A phenylalanine on a helix of the target, a sulfurtransferase from Oceanospirillaceae, lay at the centre of this site, with several side chains of a nanobody binder gathered around it. All structures and outcomes described here were computed with a structural model, so they are plausible predictions that no measurement has confirmed.

Target sequence: MTSIKTIQCEDVPALLAQHDTLILDCRDLGDYRNGHMDGAMHSHDDLVEGLIRRGDKSRTMLIYCYSDHRSEHLTEFFTGFGFGSVYNLAGGYNRWQQQGQESGHG

Starting nanobody: DVQLVESGGGLVQAGGSLRLSCAASGFTFSDYIMWWGRQAPGKGREWVSGHSSSGGVKAYASSVKGRFTISRDNAKNTLYLQMNNLKPEDTALYYCARDDVDYGYGDLYWGQGTQVTVSS

The two are predicted to dock like this:
Amino acid sequence: MTSIKTIQCEDVPALLAQHDTLILDCRDLGDYRNGHMDGAMHSHDDLVEGLIRRGDKSRTMLIYCYSDHRSEHLTEFFTGFGFGSVYNLAGGYNRWQQQGQESGHG
Amino acid sequence: DVQLVESGGGLVQAGGSLRLSCAASGFTFSDYIMWWGRQAPGKGREWVSGHSSSGGVKAYASSVKGRFTISRDNAKNTLYLQMNNLKPEDTALYYCARDDVDYGYGDLYWGQGTQVTVSS
Repeated sequence: MTSIKTIQCEDVPALLAQHDTLILDCRDLGDYRNGHMDGAMHSHDDLVEGLIRRGDKSRTMLIYCYSDHRSEHLTEFFTGFGFGSVYNLAGGYNRWQQQGQESGHG
Repeated sequence: DVQLVESGGGLVQAGGSLRLSCAASGFTFSDYIMWWGRQAPGKGREWVSGHSSSGGVKAYASSVKGRFTISRDNAKNTLYLQMNNLKPEDTALYYCARDDVDYGYGDLYWGQGTQVTVSS
């Protein structure tokens, strides 16, 4: 069983600076539209299906949810389908907001 | 040589069940992500289900979720698709496929297919 790779909020800027990172927000769509990490895509079913079938498995992925197990599950899911560098954001969007990190819209 | 041979298709009444098998040879089966797809008459090929190489992770198209179950037996080099509560719209030629890293991302090696026909 592969261990879940977890990254802390303070280390995210370094990850994004050195990688072409795909950021996935697995919160509810309404909350995503109200505010999300800059550059994040919502992990709706069609996107997830397309990534496991046709996605570039060499890209780094950063996955976050509110602060719960859903993002860990999705991290294991993508790792199981061949993505080699998948990270879970510790504390999710809730911690990201608490630390005053800039949020994007749209 | 890589071979994928599907079997278990047939004619079944709506509400019925079938179990498809895909016998694999010519490669280390346990190392590969495996897929099921289907092609209905007059339509393009549609993704149905996938099974990770390790960890037992499974994925399903929304149209079959809750009715179909993918599984694999690495000791027998065989992939399975248990299809329950079949509907006429499930009528299609069903294929298994190996996720083939040697041909790039998203490239698949497809079997010959097995016909499933669901009568109303």

Residues are numbered sequentially along each chain, without an antibody numbering scheme. At the start, the binder's I33 and W35 in CDR1 and V57 and A59 in CDR2 surrounded that phenylalanine, F81. The binder's S52 rested against target G80, and its framework residue W47 lay against target E49 and R53.

The first mutant, W35Y in CDR1, was predicted to weaken binding. The tryptophan had spanned target I52, R53 and F81, whereas tyrosine left the binder without a reliable placement. The smaller ring probably covered too little of this patch.

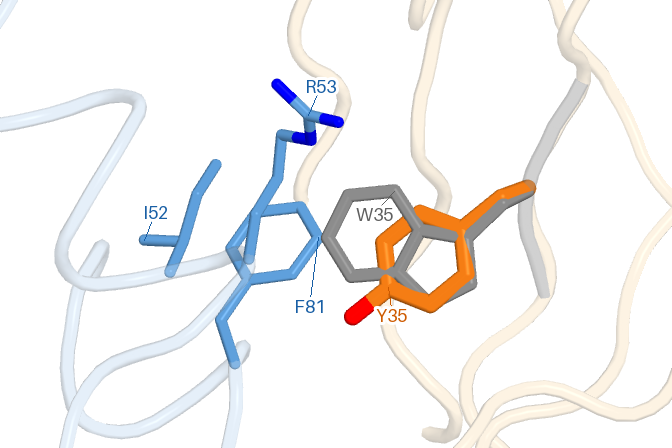
W35Y is shown with target I52, R53 and F81, with the old side chain gray, the new one orange and target residues blue. In every panel, a dashed line is a polar contact in that particular model; the text counts only contacts that most of the models share.

V57W, in CDR2, gave a predicted loss. Valine had sat against target F77 and F81, and no convincing complex emerged with tryptophan, which may have been too bulky to fit beside those rings.

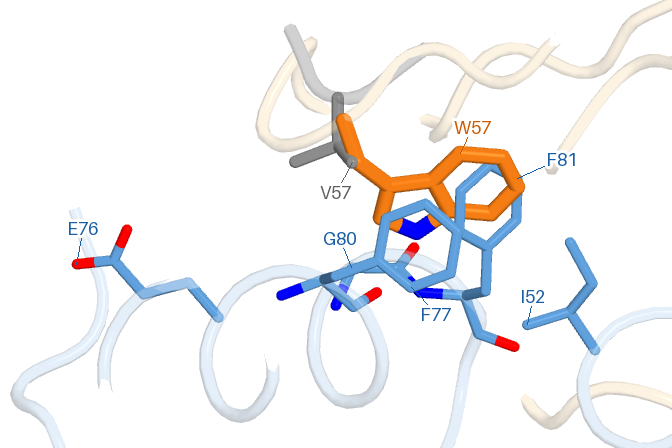
V57W is overlaid on the earlier pose beside target I52, E76, F77, G80 and F81.

With G50W, also in CDR2, predicted affinity was lower. Glycine had only grazed target F81, and the mutant could not be placed with confidence. There was presumably too little room for a large ring.

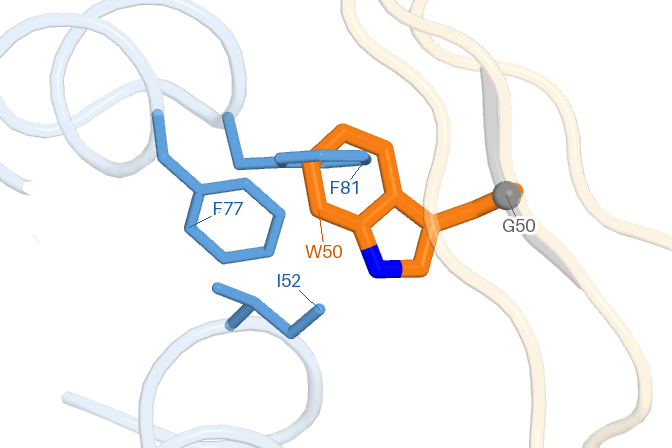
G50W is overlaid on the earlier pose near target I52, F77 and F81.

The CDR1 change I33L was predicted to be damaging. Isoleucine had pressed against target F81, but with leucine the binding mode was uncertain. Since the two are equal in size and similarly hydrophobic, the position of the branch probably mattered.

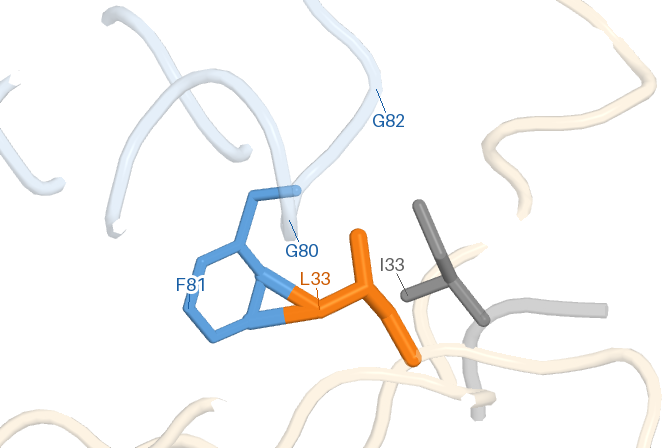
I33L is shown with target G80, F81 and G82.

G106N, in CDR3, was predicted to strengthen binding greatly, and this mutant became the current lead. Where glycine had scarcely reached target R53, asparagine lay against it and hydrogen-bonded to target K57. The binder's G104 also gained a backbone-to-backbone hydrogen bond with target K57, and its Y105 met target G55. The amide seemed to help seat CDR3 along this polar target loop.

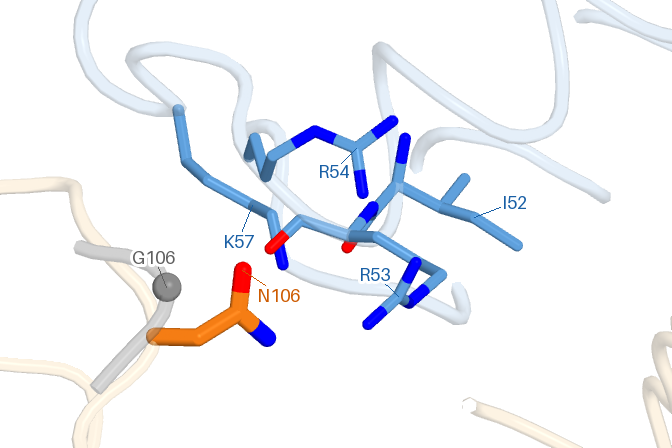
G106N is shown with target I52, R53, R54 and K57.

Predicted binding was much weaker with V101R, a CDR3 change made on this lead. Neither side chain held a steady target contact, so direct contacts did not explain the result. Although the binder's W35 gained contact with target R53, its G104 and Y105 lost their hold on target G55, D56 and K57, suggesting an altered CDR3 conformation.

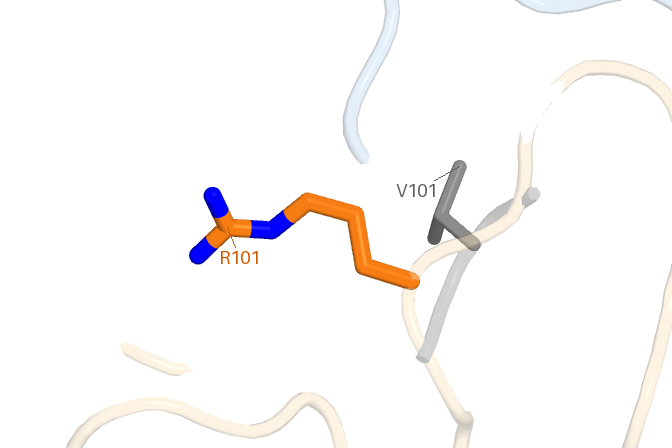
V101R is shown with no target residue near enough to draw.

Y105N, in CDR3, brought a large predicted loss. Tyrosine had lain across target G55 and D56, and asparagine yielded no dependable complex. A short amide probably could not replace the broad ring surface.

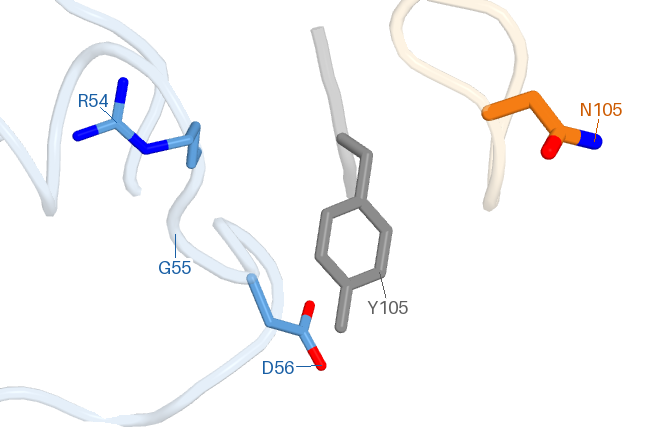
Y105N is overlaid on the earlier pose beside target R54, G55 and D56.

Y105S was predicted to weaken binding severely. Serine kept none of tyrosine's steady contacts, and the binder's G104 and N106 both lost their hydrogen bonds to target K57. Shortening this one side chain apparently loosened its neighbours too.

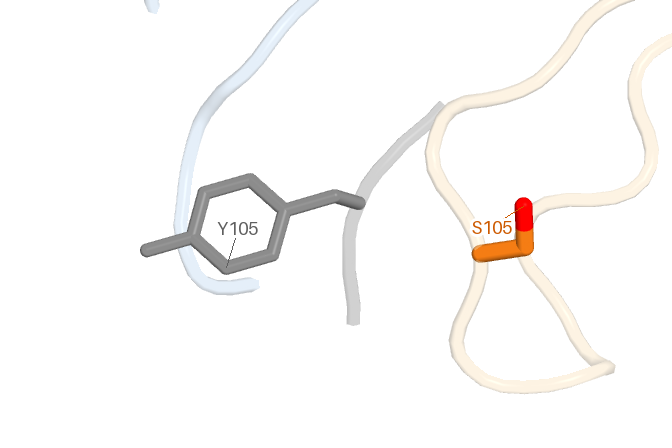
Y105S is shown with the old binder overlaid on the new pose and no target residue in range.

With W35L in CDR1, predicted affinity was far lower. In the current lead, tryptophan bridged target I52 and F81, whereas leucine gave no trustworthy placement. Hydrophobic character alone seemed insufficient without the reach of the indole.

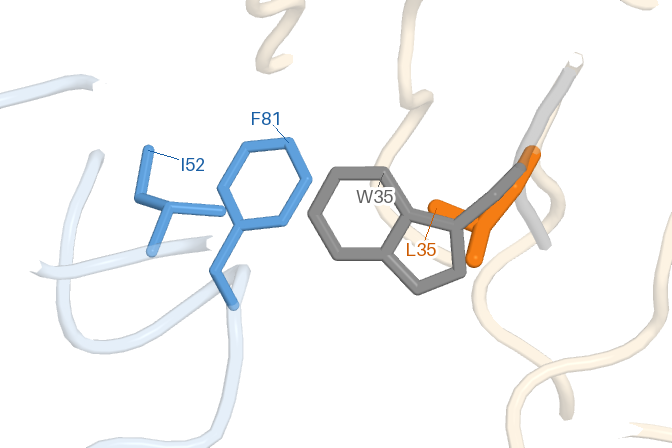
W35L is shown with target I52 and F81.

H51I, in CDR2, was predicted to be highly damaging. Histidine had only brushed target F81, yet the mutant had no well-defined binding mode. So slight a contact did not explain the loss, and histidine may instead have supported the shape of CDR2.

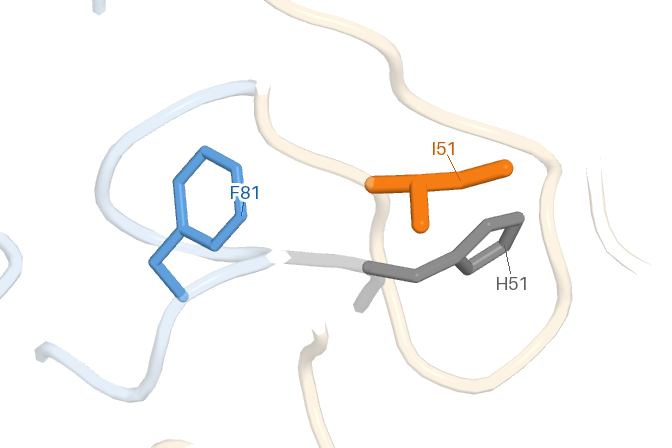
H51I is shown with target F81.

W35Y, now made alongside N106, produced a large predicted loss. Tryptophan's contacts with target I52 and F81 again gave way to an uncertain complex, suggesting that the added CDR3 contacts could not compensate for a smaller ring.

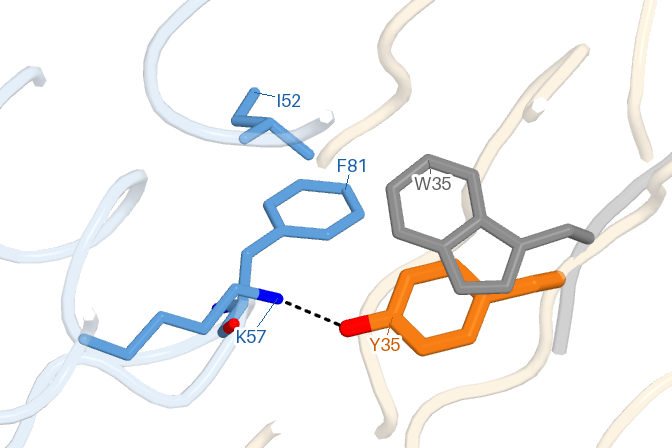
W35Y is shown with target I52, K57 and F81.

V57G, in CDR2, was predicted to be advantageous, and it joined G106N in the current lead. Glycine only skimmed target F77 and F81, where valine had nestled. The binder's A59 also lost both rings, and its N106 stopped packing against target R53. In exchange, binder W35 reached target R53, binder S52 met target F81, and binder S53 formed a backbone-to-backbone hydrogen bond with target G80. Removing the side chain probably let CDR2 settle closer to the end of the helix.

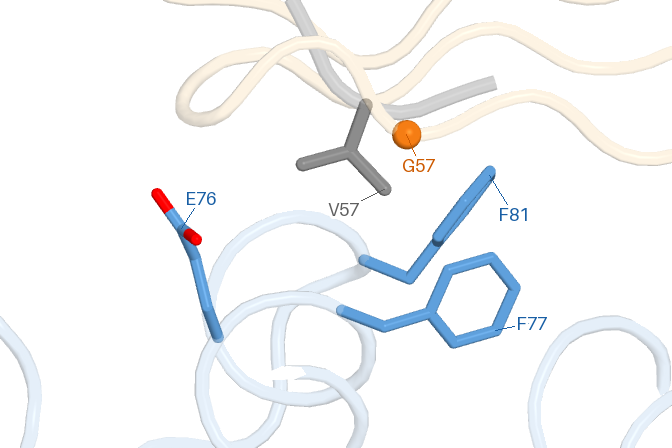
V57G is shown with target E76, F77 and F81.

Predicted binding was far weaker when this lead received I33M in CDR1. Isoleucine had touched target F81, while methionine left the complex poorly defined. Together with the leucine result, this suggested a need for isoleucine's compact, beta-branched shape.

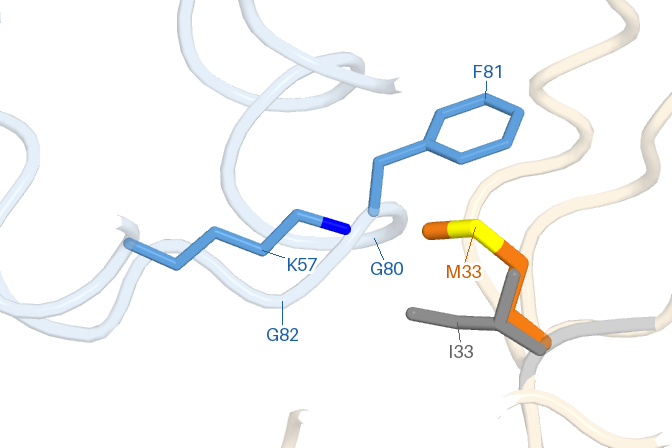
I33M is overlaid on the earlier pose near target K57, G80, F81 and G82.

G57L, in CDR2, lowered predicted affinity sharply. Leucine traded glycine's faint contacts with target F77 and F81 for packing against target E76. The binder's S52 lost target F81, and its S53 lost its hydrogen bonds to target G80. As with tryptophan and valine, bulk here seemed to hinder the approach of CDR2.

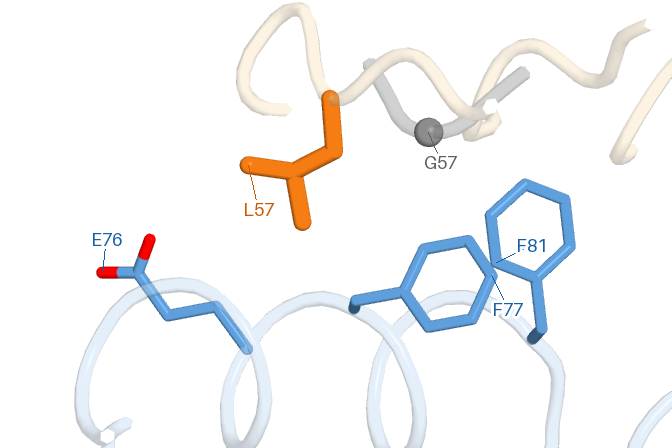
G57L is shown with target E76, F77 and F81.

The CDR3 change G104Y was predicted to weaken binding greatly. Glycine's backbone had bonded to that of target K57, but tyrosine found no lasting contact. The binder shifted, and its Y105 left target R54, G55 and D56. This close backbone pairing may have required glycine's small size or flexibility.

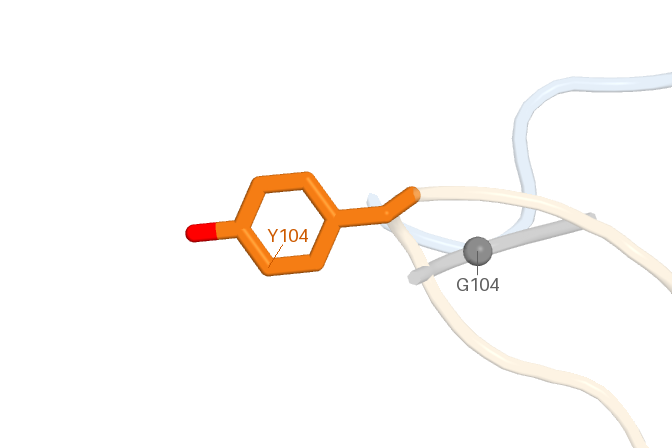
G104Y is shown with the old binder overlaid on the new pose and no target residue nearby.

G50A, in CDR2, caused a large predicted loss. Alanine met target F81 more fully than glycine had, but the binder moved. Its W35, A59 and S62 picked up target E49, F77 and D45, respectively. Meanwhile, its W35 lost target F81, its W47 lost target R53, and its S53 lost the backbone pairing with target G80. Even one methyl group appeared to displace a better arrangement.

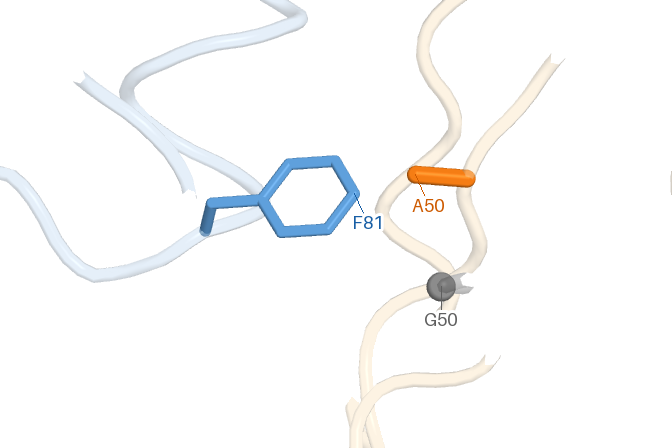
G50A is shown with target F81.

Y105R, in CDR3, was predicted to be tolerated, with binding about unchanged, and the current lead kept its tyrosine. Of the ring's contacts with target R54, G55 and D56, arginine retained only D56, and the binder's N106 lost its hydrogen bonds to the target. A long, positive side chain beside the acidic D56 may have compensated in a way that asparagine and serine could not.

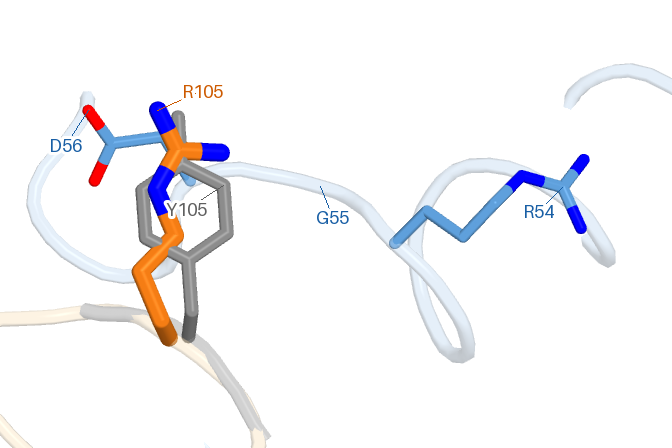
Y105R is shown with target R54, G55 and D56.

With N106D in CDR3, predicted binding was much weaker. Asparagine had hydrogen-bonded to target K57 and to the backbone of target I52 and R53. Aspartate held no steady contact, and the binder's G104 and Y105 lost contacts with the target loop. Aspartate cannot donate hydrogen bonds to backbone carbonyls, and its charge may also have been unfavourable near target D56.

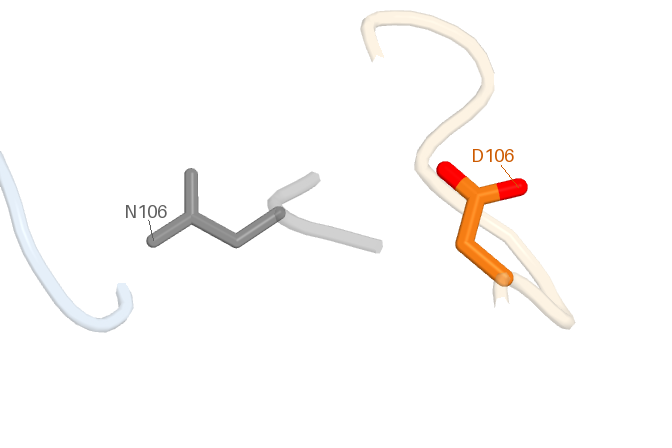
N106D is shown with the old binder overlaid on the new pose and no target residue close enough to draw.

The best design of the series carried V57G and G106N. Its predicted binding was far stronger than that of the start, and its interface was modelled with moderate confidence.

Final nanobody: DVQLVESGGGLVQAGGSLRLSCAASGFTFSDYIMWWGRQAPGKGREWVSGHSSSGGGKAYASSVKGRFTISRDNAKNTLYLQMNNLKPEDTALYYCARDDVDYGYNDLYWGQGTQVTVSS

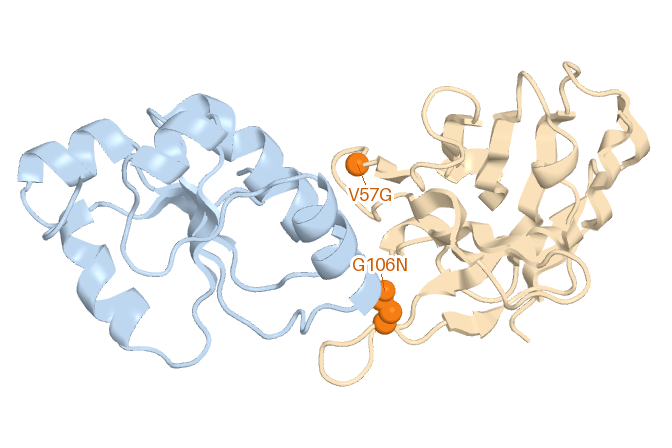
The final complex is shown with the target pale blue, the binder pale orange and side chains that differ from the start as orange spheres.

Against the target's hydrophobic patch around I52 and F81, the predictions favoured a binder with the broad indole of W35 and the branched I33, flanked by W47, which was never varied. In CDR2 they favoured keeping H51 and having glycine at 50 and 57, probably so that the binder's S52 and S53 could approach target G80 and F81.

Along the target's polar stretch from R53 to K57, they favoured glycine at binder position 104, tyrosine or arginine at 105 and a neutral amide at 106, with V101 retained. The changes to avoid were added bulk at binder positions 50, 57 or 104, smaller side chains at 35 or 105, a reshaped side chain at 33, and a negative charge at 106.